# A nanobody against Neisseria excinuclease ABC subunit A

A tryptophan in a loop, flanked by strands bearing valines, asparagines and arginines, is the landmark of this site. It belongs to Neisseria excinuclease ABC subunit A, a DNA repair protein, and the sequence used here may be a single domain.

Target sequence: MGEGRKINNKGKNEAYMCSASAALNSKEAHEVLNPAIKVSYGSTGNQTLVSRQVANAVRKTPDETCQRAFLSAVKRFQSSAVKQNAKSVRLVSYFDKQTKGGSEYECHIGTWNSRVVLKGSLH

Starting nanobody: QLQLVESGGGLVQAGGSLRLSCTASGSTLAMGWFRQGPGKEREFVAYIIIDDGSTYYADSVKGRFTISRDNAKNTLYLQMNSLKSEDTAVYYCAALDEYSDDYPTVWGKGTRVTVSS

The predicted pose of the binder on its target:
Amino acid sequence: MGEGRKINNKGKNEAYMCSASAALNSKEAHEVLNPAIKVSYGSTGNQTLVSRQVANAVRKTPDETCQRAFLSAVKRFQSSAVKQNAKSVRLVSYFDKQTKGGSEYECHIGTWNSRVVLKGSLH
Amino acid sequence: QLQLVESGGGLVQAGGSLRLSCTASGSTLAMGWFRQGPGKEREFVAYIIIDDGSTYYADSVKGRFTISRDNAKNTLYLQMNSLKSEDTAVYYCAALDEYSDDYPTVWGKGTRVTVSS
């Protein structure tokens, strides 16, 4: 995640924009992601799927819980790619049904869970 | 809107057992239990991540409480064994609504558990 930057969410949950490349290059990513399926972040193709994932926030830093939720969403797309005989996935942030391209993903942290929503296409 | 209906609370002797249930009216990303004892703040007890089945417990209940879910009934259970007086609290079911964009925590009304010595 790098040091995620906090954004305003009108006092509901803490919201962060986090580095996708920091998460994808992390030790955790190397341990849990499928190396056979290439992951590209920042744009998608035309036909997309949505993955909504959460991770444990209890006794976790924002960096830890957000990265776990993000990598869970990436892994879900990799599993879809395997099932469709695709070799790669292209992902973007899709929280609140709003595509936010570029190099960051949006993560919201509540009382007990972090939340990440990604949109992606299989190739 | 996602709704949660709890049951199973009651009066029990120390060392006894109770099973709490919580049924959700729709899809959830996580479900769990929190509790609030007399004069205390609400505290985490246990929860489960629906996607991968991961479970998490507060240290004070590990080994005594077991969280589980019946997928077909969309129902969360908390099996509470070896109950102690400090487990006396109102127990609240909590869930993350899968289809609300900001995923607010939805709370049940609570079910009271009283553990007598």
């Amino acid at each position: 995640m790098g040091e995620g930057r906090k954004i305003n969410n009108k006092g509901k949950n803490e919201a962060y924009m986090c580095s996708a490349s920091a998460a994808l290059n992390s030790k955790e990513a190397h341990e849990v992601l499928n190396p056979a399926i290439k992951v590209s972040y920042g744009s998608t193709g035309n036909q997309t799927l949505v993955s909504r994932q959460v991770a444990n926030a209890v006794r976790k830093t924002p960096d830890e819980t957000c990265q776990r939720a993000f990598l869970s969403a990436v892994k879900r797309f990799q599993s879809s790619a395997v099932k469709q005989n695709a070799k790669s996935v292209r992902l973007v942030s899709y929280f609140d049904k709003q595509t936010k391209g570029g190099s960051e993903y949006e993560c919201h942290i509540g009382t007990w869970n972090s939340r990440v929503v990604l949109k992606g296409s299989l190739h | 809107q996602l709704q949660l209906v709890e049951s199973g609370g009651g009066l029990v002797q120390a060392g006894g057992s109770l099973r709490l249930s919580c049924t959700a009216s729709g899809s959830t990303l996580a479900m769990g239990w929190f509790r609030q004892g007399p004069g205390k703040e609400r505290e985490f007890v246990a929860y489960i991540i629906i996607d991968d089945g991961s479970t998490y417990y507060a240290d004070s209940v590990k080994g005594r409480f077991t969280i589980s879910r019946d997928n077909a009934k969309n129902t969360l259970y908390l099996q509470m064994n070896s109950l102690k007086s400090e487990d006396t609290a109102v127990y609240y079911c909590a869930a993350l609504d899968e289809y609300s964009d900001d995923y607010p925590t939805v709370w049940g009304k609570g079910t009271r558990v009283t553990v007598s010595s």

Nothing here is measured: the structures are computed, and each outcome reflects how a prediction model judges that variant's interface. Residues are numbered sequentially along each chain, without an antibody scheme.

At the start, the binder's Ala30, Phe34, Tyr47, Leu96 and Thr105 surround that tryptophan, target Trp112. Binder Leu29 and Ile49 lie against target Val54, while the binder's third hypervariable loop, CDR3, reaches toward target Arg52 and Arg115. Each variant is made from the best design so far, called the parent sequence, and compared with it. All mutations are in the binder.

## Beside target Val54

What happens when L29Y puts an aromatic ring in the first binding loop? The model finds this variant far less likely to bind. Leu29 rests against target Val54, whereas the tyrosine variant cannot be placed with confidence. The ring may be too bulky, though there are no reliable contacts to confirm it.

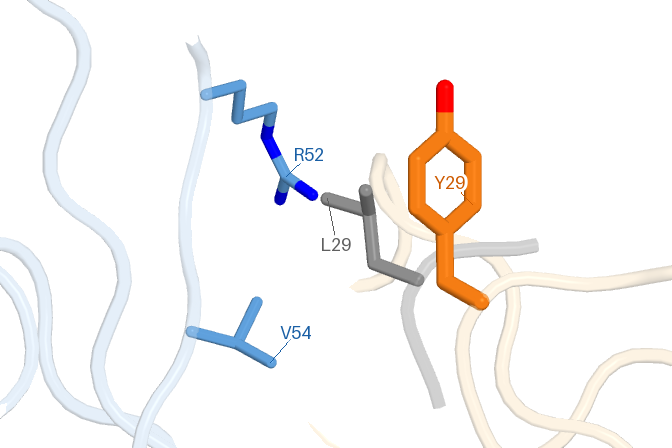
L29Y near target Arg52 and Val54, with the old side chain in gray, the new one in orange and target residues in blue. In every panel, a dashed line is a polar contact in that particular model; some don't hold up in repeat predictions, and the text doesn't count them.

## CDR3 and target Arg115

Does a single added methyl group, S100T, matter? By the model, it makes binding more likely. Ser100 has no consistent partner on the target, but Thr100 forms a backbone hydrogen bond to target Arg115. Binder Asp97 and Asp101 gain similar bonds, and Asp101 also meets target Val117. The branched threonine may favor a loop shape that presents its backbone to the arginine. S100T joins the parent sequence.

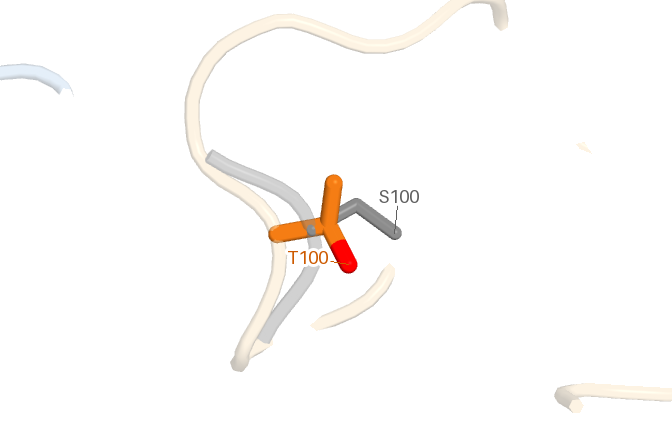
S100T, with no target residue near enough to be drawn.

How about D97S, in the same loop? Predicted binding becomes far less likely. Ser97 loses the aspartate's backbone bond to target Arg115. Binder Ala30 and Leu96 also leave target Trp112, and binder Asp101 loses a salt bridge with target Arg52. Such scattered losses suggest that Asp97 helps organize the loop.

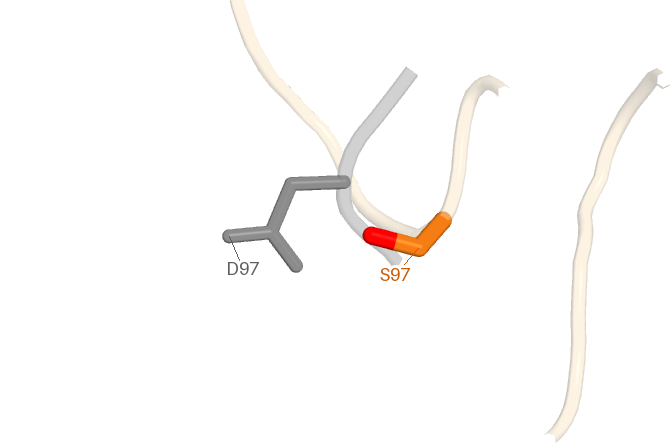
D97S, shown without target residues because none lies close enough.

Suppose D101G removes a side chain altogether: what follows? The variant is less likely to bind, by the model. Asp101 pairs with target Arg52, touches target Phe95, Asp96 and Val117, and hydrogen-bonds to the backbone of that Asp96 despite their like charges. Glycine relieves the repulsion but keeps only the backbone bond to target Arg115, and binder residues 97 and 100 lose theirs.

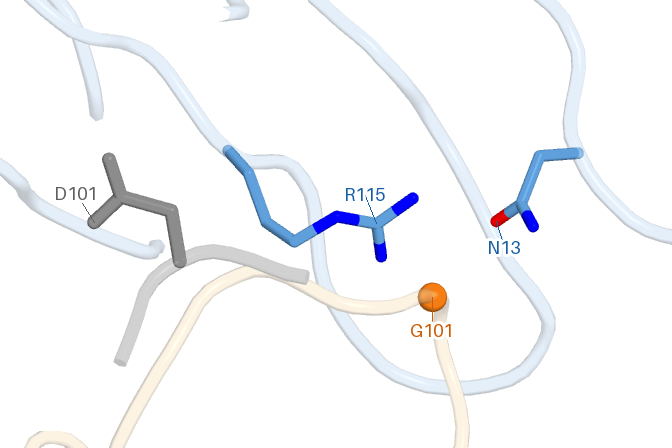
D101G with target Asn13 and Arg115, the old binder superimposed on the new pose.

## Target Trp112 and the neighboring polar patches

What comes of shrinking two neighbors of target Trp112 with Y47N+L96G? The model rates binding as less likely. Asn47 retains the tyrosine's hydrogen bond to target Asn56 and still touches Trp112, but no longer bonds to its backbone. Gly96 gives up the leucine's contacts with target Val54, Trp112 and Asn113. The pose shifts, and binder Asp101 trades target Arg52 for Arg115 as its salt-bridge partner. Either mutation could be responsible.

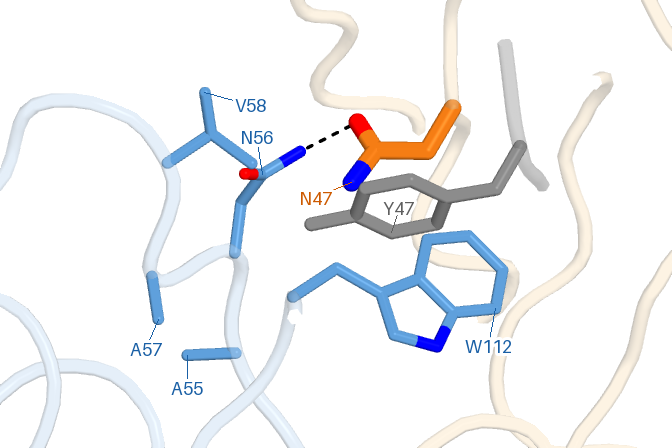
Y47N among target Ala55, Asn56, Ala57, Val58 and Trp112.

And if two acids become amides, in D51N+D101N? This variant is computed to be less likely to bind. Asn51 hydrogen-bonds to target Gln53 but lacks the aspartate's salt bridge with target Arg76. Asn101 loses target Arg52 and merely grazes target Asp96. Since the shapes hardly change, lost charge is a plausible cause, although the two positions cannot be separated here.

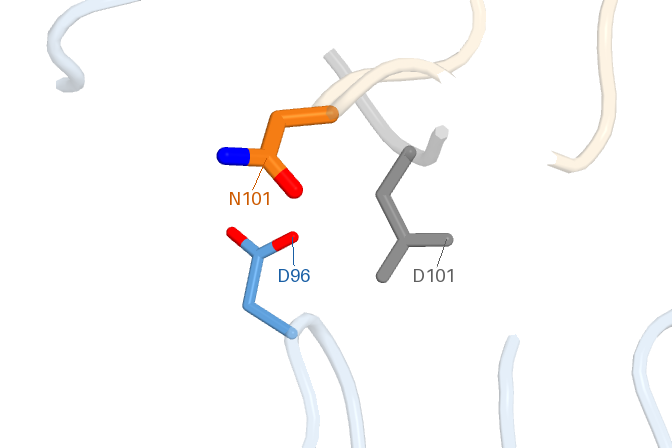
D101N beside target Asp96, with the old binder overlaid on the new pose.

How does a larger side chain fare in the first loop, with A30L? Binding is less likely in the prediction. Ala30 touches target Trp112, and leucine reaches target Val54 as well. Meanwhile binder Leu96 loses Val54, and binder Asp97 loses its bond to target Arg115. The new leucine may be crowding CDR3.

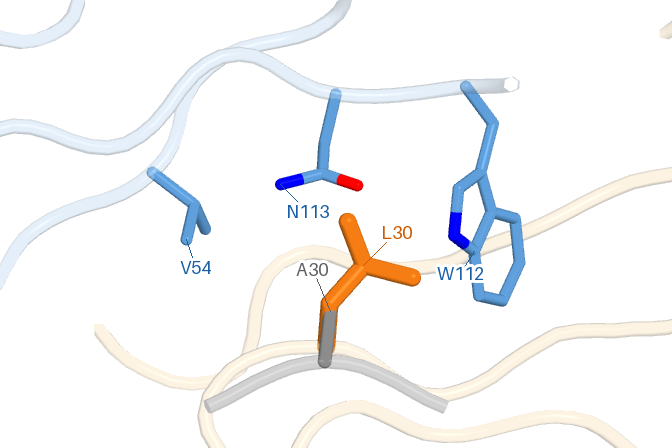
A30L with target Val54, Trp112 and Asn113.

What about a flat ring there, A30F? The model makes this variant far less likely to bind. Where alanine sits against target Trp112, phenylalanine yields no trustworthy arrangement of the complex. Taken with the leucine result, this suggests that space at position 30 is tight.

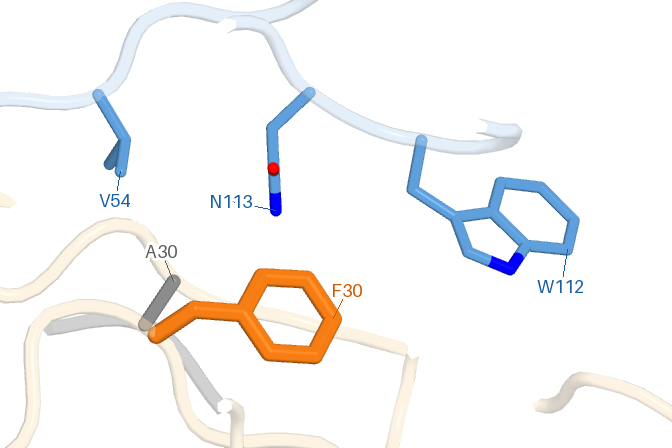
A30F with target Val54, Trp112 and Asn113.

What does a broad aromatic surface do in CDR3, through D101W? It leaves the binder less likely to bind, by the model. Trp101 lies against target Arg52, as aromatic rings often do with arginine, but the aspartate's salt bridge and hydrogen bonds disappear. Binder residues 97 and 100 also let go of target Arg115. Bulk apparently cannot replace this polar network.

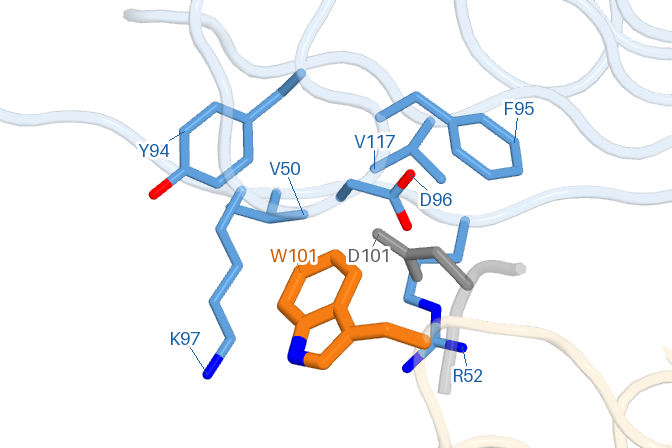
D101W amid target Val50, Arg52, Tyr94, Phe95, Asp96, Lys97 and Val117.

Where does L29I+D101H, an isomer swap plus an imidazole, lead? The pair lowers the predicted likelihood of binding. Ile29 keeps the leucine's contact with target Val54, while His101 loses the bridge to target Arg52 and only brushes target Asn9 and Asp96. The other results at position 101 make histidine the suspect, but isoleucine is not tested alone. The parent sequence still carries only S100T.

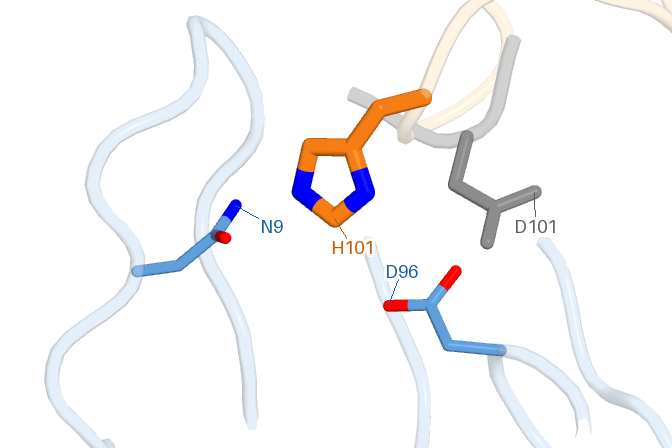
D101H near target Asn9 and Asp96, with the old binder superimposed on the new pose.

## The face around target Asn56

What if Y47M exchanges a ring for a flexible, nonpolar chain? The variant is far more likely to bind, by the model. Met47 stays against target Asn56 and Trp112 while giving up the tyrosine's hydrogen bonds to both. Binder Asp51 gains a hydrogen bond to target Gln53, and binder Ala30 leaves Trp112. These contacts do not explain so large a gain, though methionine may mold to the surface more easily. Y47M is carried forward with S100T.

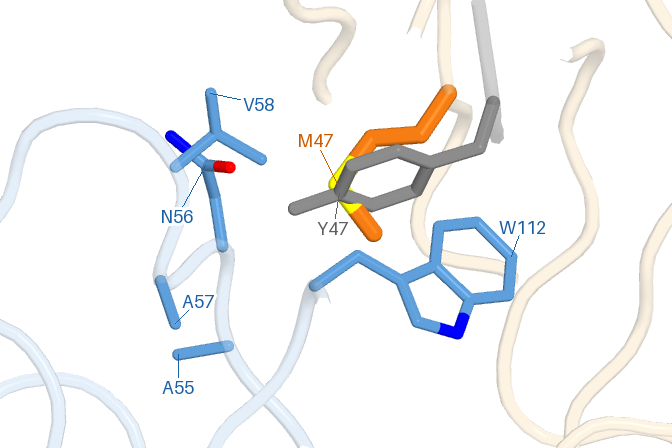
Y47M among target Ala55, Asn56, Ala57, Val58 and Trp112.

How does the framework take a long, charged side chain, G32R? Modelled binding becomes far less likely. Gly32 only just reaches target Trp112, and with arginine the model settles on no dependable pose. There is probably little room for bulk or charge so near the tryptophan.

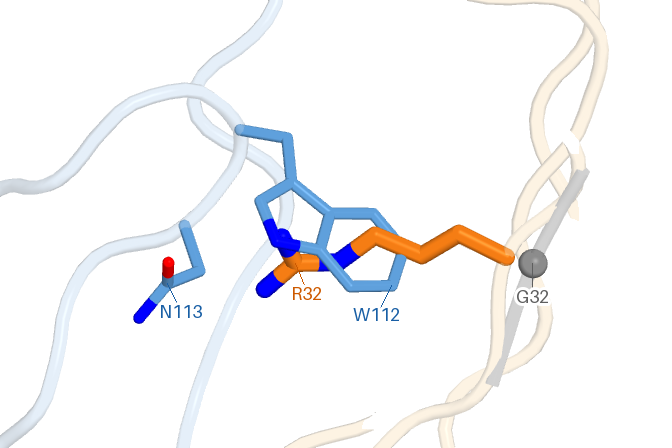
G32R with target Trp112 and Asn113, the variant overlaid on the earlier design's pose.

What of S54W+Y56D, which adds one ring and removes another around the second loop? This variant is predicted to be far less likely to bind. Ser54 scarcely meets target Arg68, whereas Trp54 lies against target Val32, Arg68 and Lys75. Asp56, however, only skims target Asn56, where the tyrosine made firm contact. That loss may outweigh the new surface, or the tryptophan may itself fit poorly.

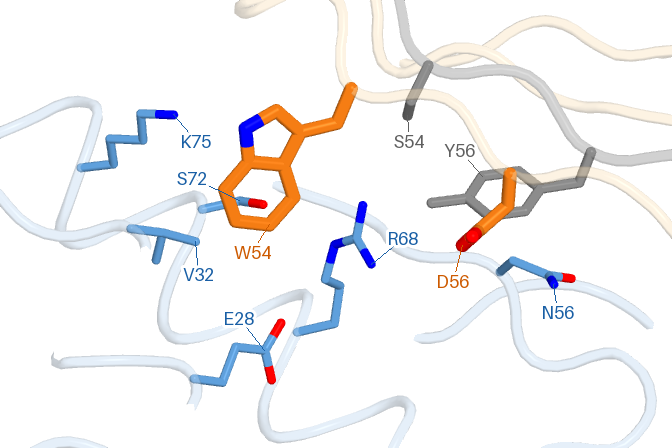
S54W+Y56D with target Glu28, Val32, Asn56, Arg68, Ser72 and Lys75.

## The flanks of CDR3

What happens with L96D+Y103V, which introduces an acid and trims a ring? The model finds binding more likely. Leu96 offers nonpolar contact to target Val54, Trp112 and Asn113; the binder's new Asp96 stays against Trp112 and hydrogen-bonds to both it and Asn113. Tyr103 has only glancing contact with target Asn13 and Arg115 in the parent sequence, and Val103 settles against target Lys12.

Binder Glu98 also gains a backbone bond to target Arg115 as binder Asp101 loses its own. Satisfying polar groups around the tryptophan may help, but neither mutation can be credited alone. Both enter the parent sequence.

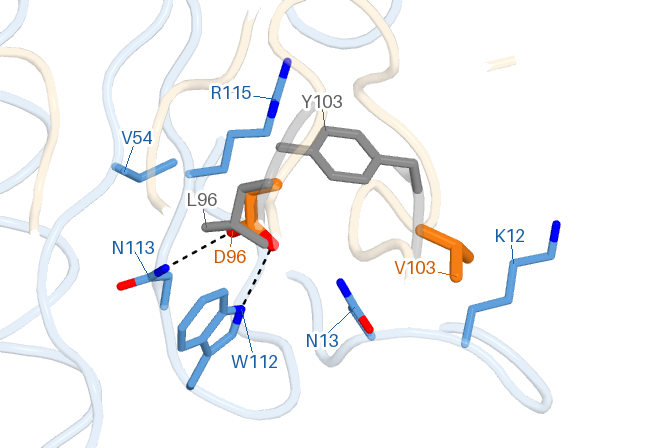
L96D+Y103V with target Lys12, Asn13, Val54, Trp112, Asn113 and Arg115.

Does reversing a charge with D102K change the picture? The variant is about as likely to bind as the parent sequence, by the model, and is not kept. Asp102 lightly touches target Lys12 and Phe95, while Lys102 forms a salt bridge with target Asp96. The cost of immobilizing a lysine and displacing its water may cancel that gain.

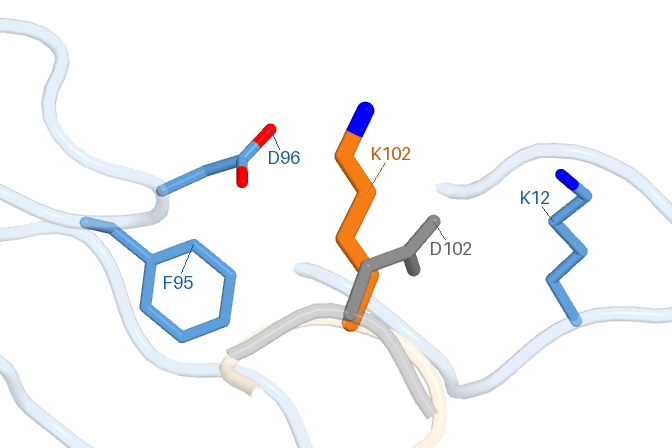
D102K with target Lys12, Phe95 and Asp96.

And what does exchanging proline for tryptophan, P104W, do? It makes predicted binding far less likely. Pro104 rests against target Arg115, whereas Trp104 finds no lasting partner. Proline's rigid backbone may also help hold CDR3 in shape.

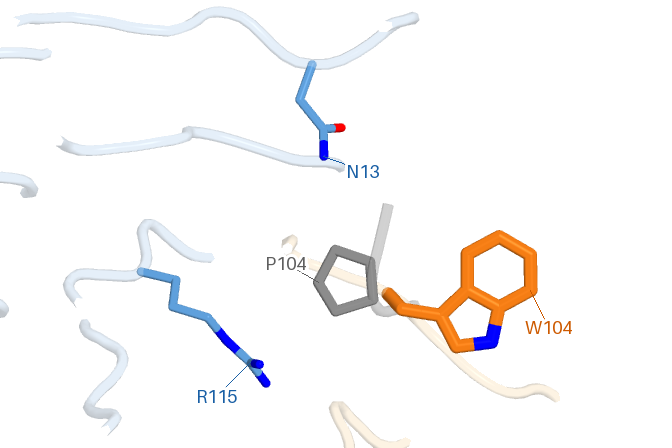
P104W with target Asn13 and Arg115.

## What this target wants

The best design carries Y47M+L96D+S100T+Y103V. It has a confidently predicted interface and, by the model, is far more likely to bind than the starting nanobody.

Final sequence: QLQLVESGGGLVQAGGSLRLSCTASGSTLAMGWFRQGPGKEREFVAMIIIDDGSTYYADSVKGRFTISRDNAKNTLYLQMNSLKSEDTAVYYCAADDEYTDDVPTVWGKGTRVTVSS

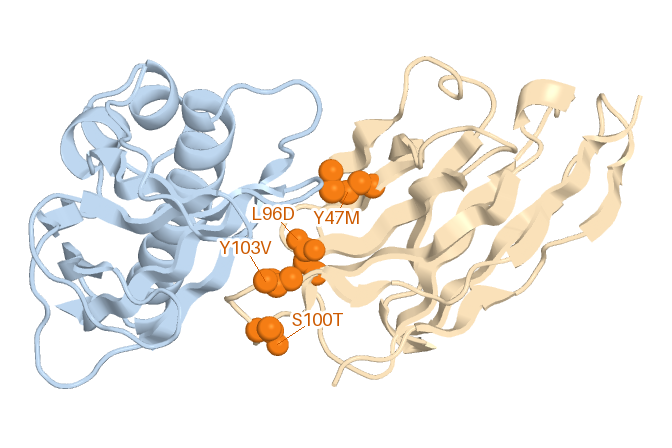
The whole final complex, with the target in pale blue, the binder in pale orange and side chains that differ from the start as orange spheres.

The predictions favor a mostly nonpolar enclosure for target Trp112, built from binder Phe34, Phe44, Ala94 and a flexible Met47, with hydrogen bonds from binder Asp96 and Thr105. Support for that aspartate comes only in combination with Val103. Nearby, the aliphatic Leu29 and Ile49 cover target Val54, and Tyr56 covers target Asn56.

They also favor acids facing the target's arginines: binder Asp51 for Arg76, Asp59 for Arg59, and Asp101 for Arg52 and Arg115. CDR3 does best with Asp97, Thr100 and Pro104, which appear to hold its backbone toward target Arg115.

By the same predictions, the things to avoid are an aromatic ring at binder position 29, bulk at 30 or 32, the S54W+Y56D pair, and replacing Asp97, Asp101 or Pro104. An added contact, even a salt bridge, does not by itself make modelled binding more likely.